# Side-chain substitutions in a minibinder against a bacterial DUF4440 domain-containing protein

Target, a bacterial DUF4440 domain-containing protein: MFFTKNKKNVRTFFLITLFATGMLINATAQNHNSEMEAQIKKVILDAEKAAAERNTEALEQLLHQDYRVIANRFKGSTGTTIMSREMYLDLMEAGKIGGTPYATDFKNILVHDHTATVELLWKANGKAAMHKFLALVQDENNQWKIISDVPVVL

Starting design, an 89-residue minibinder: SDDDDDDDDDDASDDFIIFIILAYFRQQYPDAPEEVEELEDLLIDFYDANRDNISDEDLAEIFRELQKKKTPEEAMEFLERYKERFEEQ

Computed backbone of the complex, before any changes:
Amino acid sequence: MFFTKNKKNVRTFFLITLFATGMLINATAQNHNSEMEAQIKKVILDAEKAAAERNTEALEQLLHQDYRVIANRFKGSTGTTIMSREMYLDLMEAGKIGGTPYATDFKNILVHDHTATVELLWKANGKAAMHKFLALVQDENNQWKIISDVPVVL
Amino acid sequence: SDDDDDDDDDDASDDFIIFIILAYFRQQYPDAPEEVEELEDLLIDFYDANRDNISDEDLAEIFRELQKKKTPEEAMEFLERYKERFEEQ
């Protein structure tokens, strides 16, 4: 009786340990994916906060060296207007852009290898303000940087 | 919450349109930095003075008309004349 009880408990404990280990491995993989998306969201939100504060030093850490805003035929205009990283930072430093906090609604985050695309919506109260497509890249230090910002009007 | 801040956020897309027009001036007039700075200030002053009365459609019209101007002086003249529409009292 006593040995049989101990044998069943050892088998049950071993099976529970194997199942829990398998669940831990899956949970660790899901946490890794969630951490990548959380890192990407943090970079975007930190960049928006830095722009609201006109903190160009913080922006320099978050924007890829080849960062571009690309407005193509924006609001019925013709052609393509491109704001380079240098132009964006110069206008921000001069106080001519930035200084406004925005509400961000993330619609989709697609991560593949060292590249991500993000679809998001800026909200103004009672109105959809701006739809944006961002691209991010992971640098050689595994830090995510924003490399493009493509605004679309809804 | 976000609802309490909504009155100030009516111009969120308008801020972005202004941002694009500023970039356009620098792209269009790369050899005229002093004139571009004057254009930037004129646009910002106009927008700040008229935030409550200027529409997305007004800003889109402004941008389309600015794209037809060939010199910064023509662009400044246009913005001054457009500003007069909002100074009627």

The binder's first helix lies across a largely hydrophobic target surface that includes Val69, Phe74, Met83, Tyr88, Trp122 and Met130. Its second helix meets target Lys96, and its third follows the target loop from Lys75 to Thr78. All structures and outcomes here come from computation, and none from experiment.

Round 1. D41K reverses the charge of a second-helix aspartate that forms a salt bridge with target Lys96. I would call D41K a predicted loss for binding, and the starting design remains the running best. The new lysine finds no lasting partner, and binder Leu22 also loses touch with Lys96. The likely cause is the exchange of an attractive charge for a repulsive one.

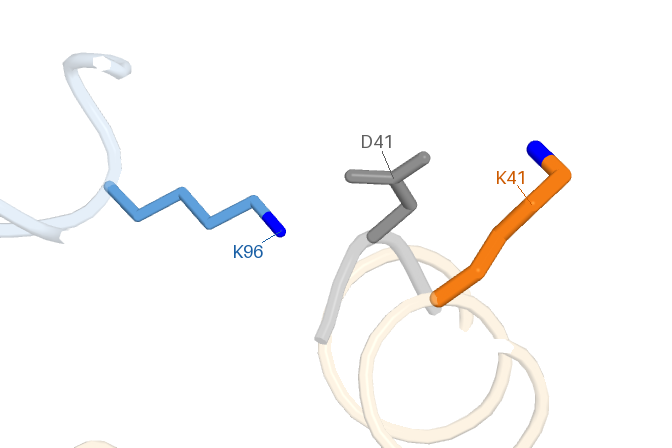
D41K beside target Lys96, with the old side chain gray, the new one orange and the target blue. Throughout, dashed lines are the polar contacts of just the one model drawn; the text goes by what most predictions agree on, which may be fewer bonds.

Round 2. A23L/R26E alters the first helix, where the alanine rests on target Met83 and the arginine on target Met87 and Leu91. The computed effect is strongly unfavorable for binding, and the pair is dropped. No reliable bound arrangement emerges. Leucine may crowd a tight space, or glutamate may be repelled by nearby target Asp90.

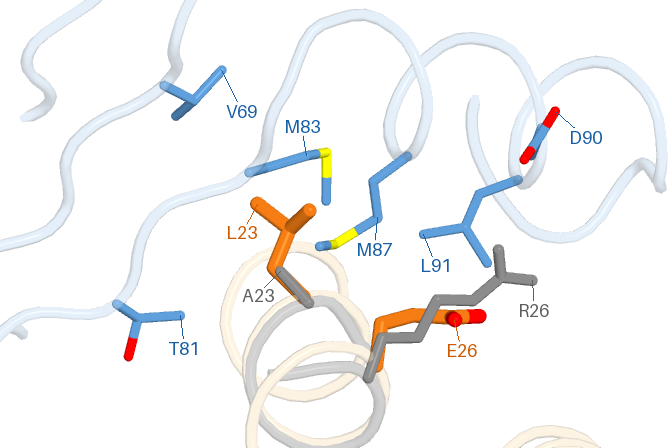
A23L/R26E, laid onto the earlier design's pose, near target Met83, Met87, Asp90 and Leu91.

Round 3. D9E/R64M/Q67F replaces a loop aspartate touching target Ala124, a third-helix arginine against target Gly76, and a nearby glutamine hydrogen-bonded to the backbone of target Thr78. Carrying these, the binder is predicted to interact more weakly than the running best, which stands. Its placement is uncertain, so the cause is unclear, although a phenylalanine side chain cannot supply the glutamine's hydrogen bond.

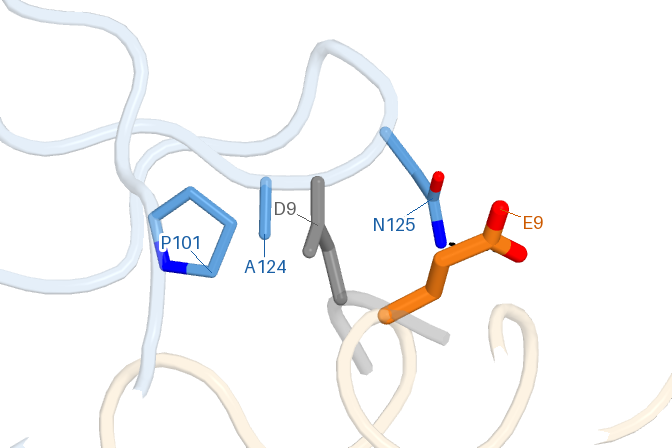
D9E near target Pro101, Ala124 and Asn125.

Round 4. D6Y/F16K/I20Y changes a loop aspartate that grazes target Asn125 and two first-helix residues. Binder Phe16 nestles among target Phe74, Trp122, Met130, Lys132 and Pro151, while binder Ile20 meets target Ala71, Phe74 and Thr81. After these substitutions, the binder is expected to bind far more loosely, and they are discarded. The complex cannot be modelled with confidence. Burying a lysine beside target Lys132 is plausibly costly, as is the added bulk at position 20.

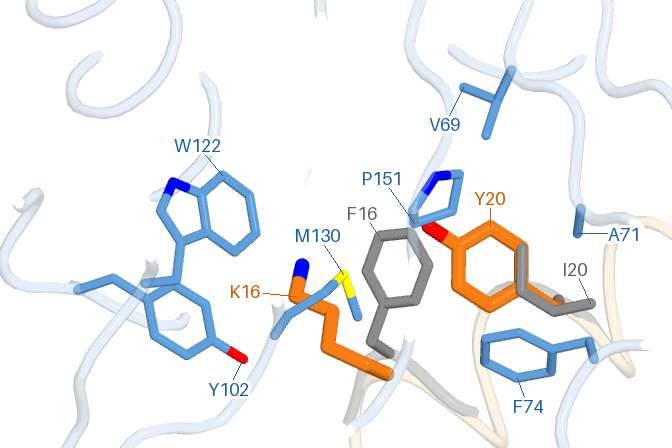
F16K/I20Y among target Ala71, Phe74, Trp122, Met130 and Pro151.

Round 5. Y24M/D56H replaces a first-helix tyrosine that brushes target Thr81 and a third-helix aspartate salt-bridged to target Lys75. Predicted binding is about unchanged, so the running best stays. Methionine remains peripheral, and histidine holds no steady contact. The salt bridge may be dispensable, though new contacts elsewhere, such as binder Phe63 with target Phe74, could mask its loss.

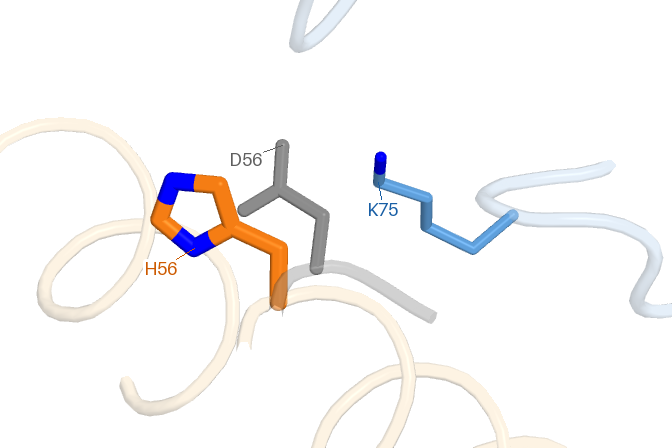
D56H beside target Lys75.

Round 6. F19M/F63Q replaces a first-helix phenylalanine lying against target Val69, Met83, Tyr88 and Ile97, and a third-helix phenylalanine resting on target Ser77. The variant is expected to show much stronger binding and becomes the running best. Methionine keeps the same hydrophobic partners, while glutamine stays against Ser77 and hydrogen-bonds to the backbone of target Phe74 and Lys75. Binder Ser13, Asp15 and Gln67 also gain hydrogen bonds. A flexible chain may fit the hydrophobic patch better, and an amide may suit the loop's exposed backbone, but their contributions cannot be separated.

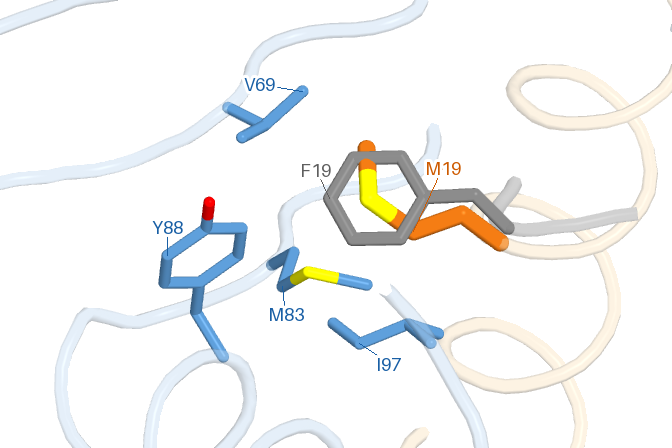
F19M among target Val69, Met83, Tyr88 and Ile97.

Round 7. F16Y/L22W/Q67T alters binder Phe16 in its pocket around target Trp122, a first-helix leucine touching target Leu91 and Lys96, and the glutamine bonded to target Ser77 and Thr78. I would call this a large predicted loss, and it is not retained. Tyrosine hydrogen-bonds to target Lys132 and Asp149 but leaves Trp122, tryptophan adds target Met87, and threonine loses the loop. The new contacts apparently fail to repay those surrendered.

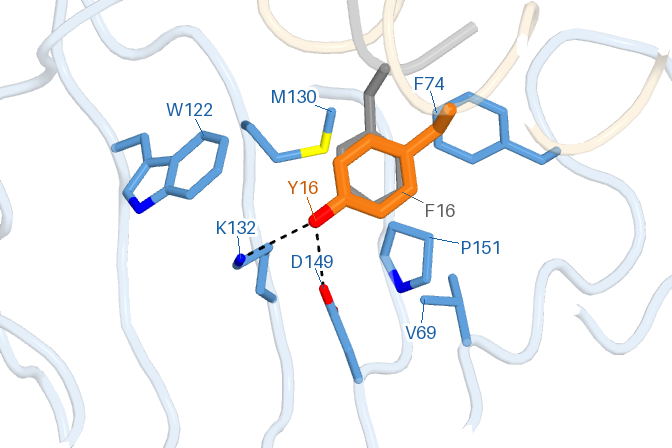
F16Y among target Phe74, Trp122, Met130, Lys132 and Asp149.

Round 8. E57D shortens a third-helix glutamate that has no stable contact with the target. The computed effect is essentially neutral for binding, leaving the running best in place. Aspartate is equally unengaged and keeps the charge, which probably explains the result, although some hydrogen bonds shift elsewhere.

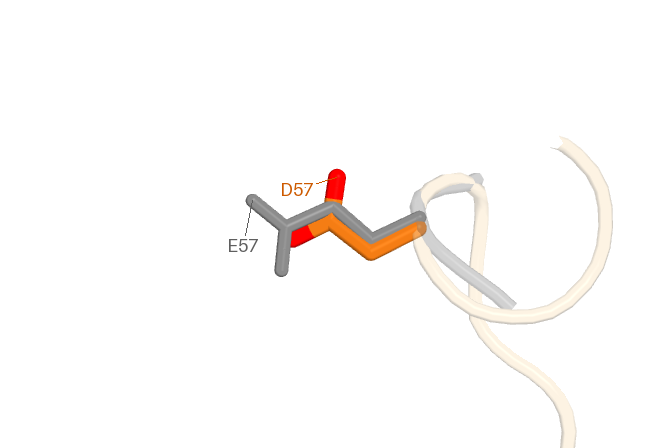
E57D, with no target residue close enough to be drawn.

Round 9. D10Y/I20T changes a loop aspartate without a regular partner and the isoleucine against target Ala71 and Thr81. With this pair, the modelled interaction is weaker than that of the running best, which is kept. Tyrosine reaches target Thr100, and threonine retains the isoleucine's partners, while binder Asp9 and Ser13 lose contacts. The smaller, more polar threonine may cover this surface less well, but the contacts do not settle the cause.

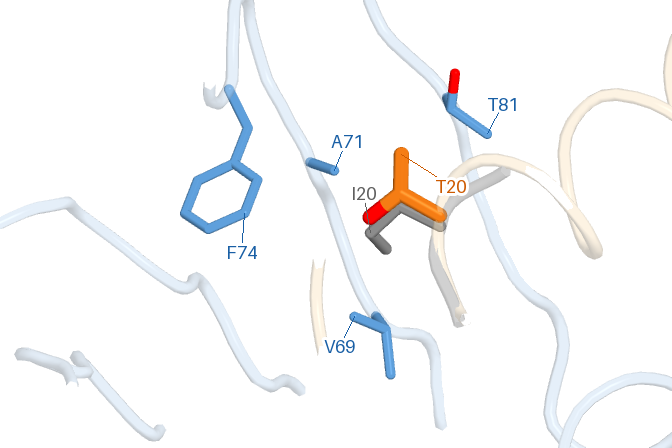
I20T near target Val69, Ala71, Phe74 and Thr81.

Round 10. A23D/D56E replaces the alanine on target Met83 and lengthens the aspartate paired with target Lys75. Afterwards the binder is predicted to bind much more loosely, and neither substitution is kept. Glutamate preserves the salt bridge, whereas the new aspartate meets target Thr81 and Met87 instead of Met83, and binder Met19 loses target Val69. A charge pressed into a largely nonpolar surface is the more plausible cause.

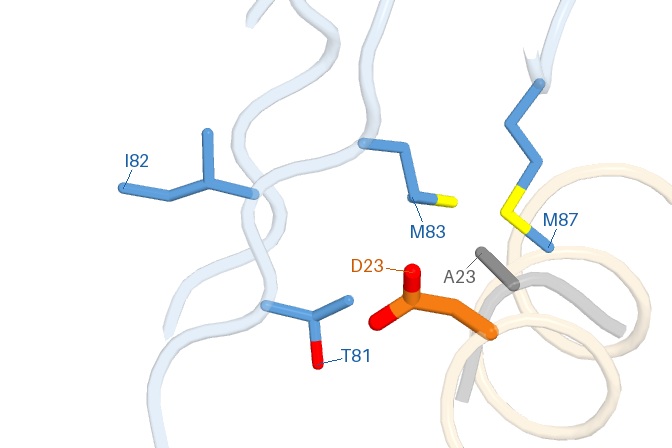
A23D near target Thr81, Ile82, Met83 and Met87.

Round 11. E40R replaces a second-helix glutamate that lies along target Lys96 and forms a salt bridge with it. Predicted binding is sharply reduced, and the running best is unchanged. The binder no longer has a dependable placement. Together with D41K, this suggests that Lys96 needs acidic neighbors and tolerates positive ones poorly.

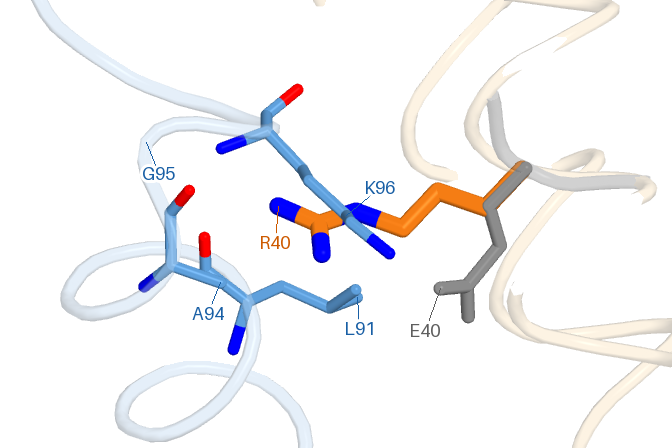
E40R, laid onto the earlier design's pose, near target Leu91 and Lys96.

Round 12. Q27R/R64L/Q67N alters a first-helix glutamine bonded to the backbone of target Ile82, the arginine now only grazing target Gly76, and the glutamine engaging target Ser77 and Thr78. The variant is expected to bind far more weakly than the running best and is set aside. The new arginine keeps the Ile82 bond and adds target Met87, while leucine only skims Thr78. Asparagine loses the loop, and binder Gln63 loses its backbone bonds there. As with threonine, a shorter chain at 67 seems unable to reach.

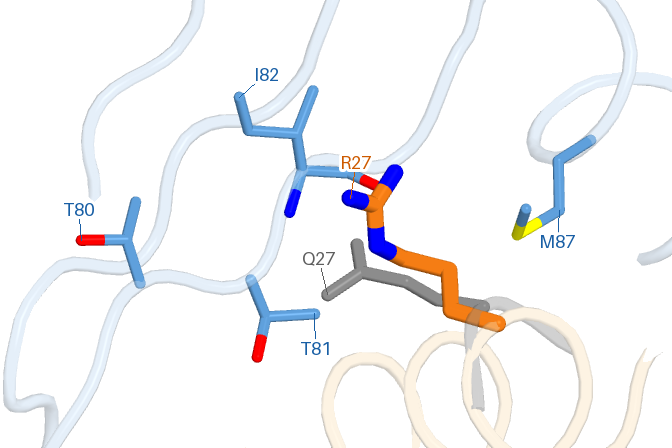
Q27R near target Thr80, Thr81, Ile82 and Met87.

Round 13. M19W/E40W/R64Y places aromatic rings at the methionine against target Val69, Met83, Tyr88 and Ile97, the glutamate paired with target Lys96, and the arginine near target Gly76. I would call this a heavy predicted loss, and it goes no further. No trustworthy complex results. Tryptophan may overfill the space at 19, and at 40 it removes the charge that complements Lys96.

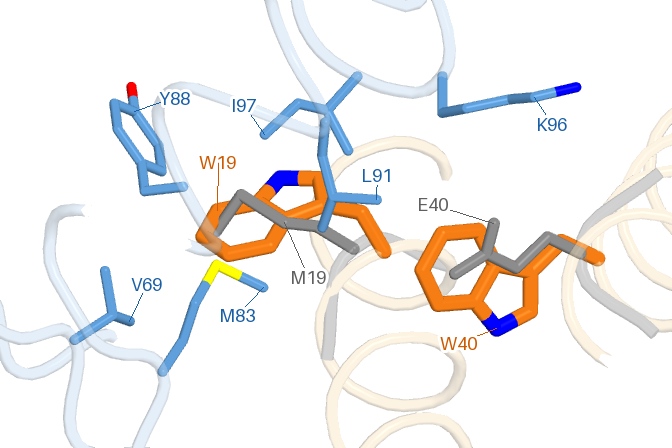
M19W/E40W near target Val69, Met83, Tyr88, Lys96 and Ile97.

Round 14. A23P/R26P replaces the alanine on target Met83 and the arginine on target Met87 and Leu91, which also lies near the like charge of target Lys96. The computed effect is highly unfavorable for binding, so the running best stands. The bound position is unresolved. Proline lacks the backbone amide hydrogen needed within a helix, so the pair probably distorts the main binding helix.

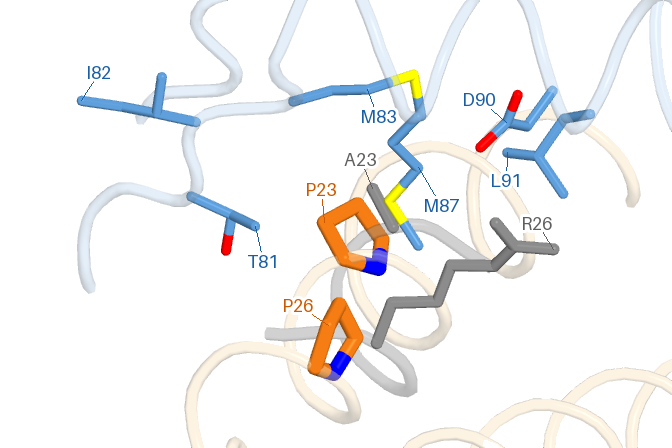
A23P/R26P near target Met83, Met87 and Leu91.

Round 15. Q67E changes the glutamine that hydrogen-bonds to target Ser77 and the backbone of target Thr78. Carrying Q67E, the binder is predicted to interact more strongly, and it becomes the running best. Glutamate keeps these bonds and adds one to the Thr78 side chain, while binder Gln63 gains the backbone of target Gly76. The carboxylate probably succeeds because it preserves glutamine's reach and accepts hydrogen bonds well from hydroxyl groups.

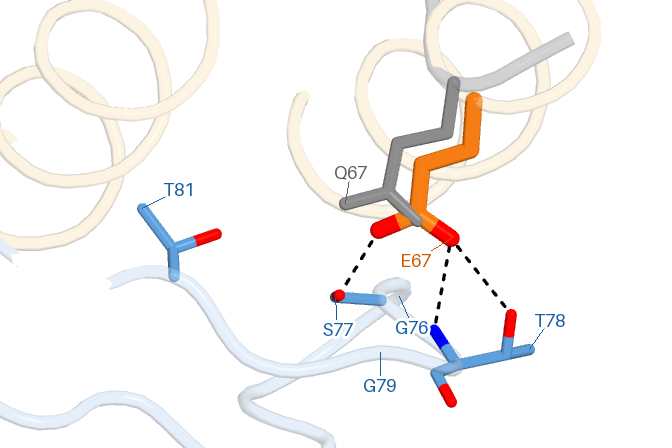
Q67E beside target Gly76, Ser77 and Thr78.

Round 16. F16H/Q27N/D56S changes the phenylalanine among target Phe74, Trp122, Met130 and Pro151, the glutamine bonded to the backbone of target Thr80 and Ile82, and the aspartate paired with target Lys75. After these substitutions, the binder is predicted to bind more tightly, and all are carried forward. Histidine keeps the ring's partners and hydrogen-bonds to target Lys132, asparagine retains only Ile82, and serine scarcely meets Lys75. Unlike tyrosine, histidine reaches Lys132 without leaving Trp122, which may help, but no substitution is tested alone.

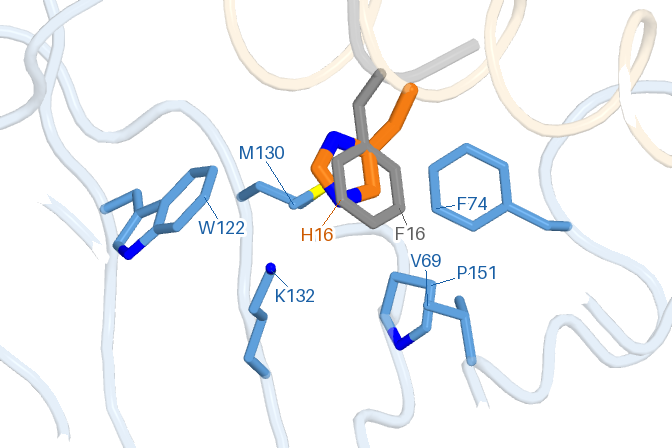
F16H among target Phe74, Trp122, Met130, Lys132 and Pro151.

Round 17. E57D again shortens the third-helix glutamate, which still lacks a target partner. Predicted binding is about unchanged, and the substitution is not adopted. Aspartate also stays clear of the target, so this position probably matters little, although binder Ala12 loses contact with target Trp122.

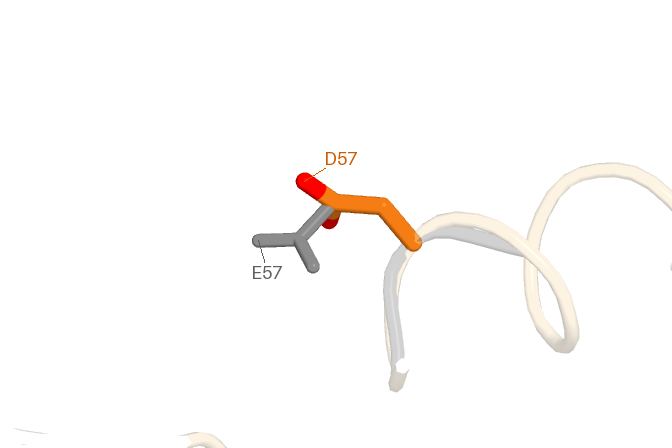
E57D, with no target residue near enough to be shown.

The best design overall carries F16H/F19M/Q27N/D56S/F63Q/Q67E. Its interface is modelled with confidence, and its predicted binding is far better than that of the starting design.

Final design: SDDDDDDDDDDASDDHIIMIILAYFRNQYPDAPEEVEELEDLLIDFYDANRDNISSEDLAEIQRELEKKKTPEEAMEFLERYKERFEEQ

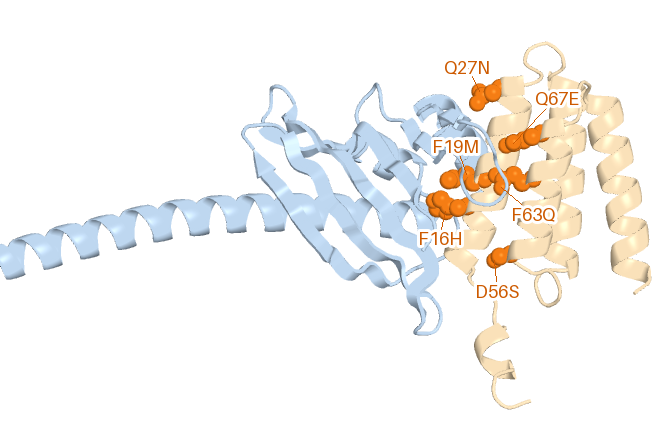
The whole final complex, with the target pale blue, the binder pale orange and the side chains that differ from the start as orange spheres.

The predictions favor an unbroken first helix with moderately sized side chains. These are a compact ring at binder position 16, where histidine can meet both target Trp122 and Lys132, methionine at 19, isoleucine at 20 and a small alanine at 23, with arginine at 26 near target Asp90. They also favor acids at binder positions 40 and 41 for target Lys96, and long polar side chains, glutamine at 63 and glutamate at 67, for the target loop from Gly76 to Thr78. The salt bridge from binder position 56 appears optional, and either acid serves at 57.

The predictions argue against positive charges facing target Lys96. Less certainly, because these substitutions came in groups, they also argue against lysine at binder position 16, bulky rings at 19 or 20, larger or charged residues at 23, prolines within the first helix, and short or nonpolar side chains at 67.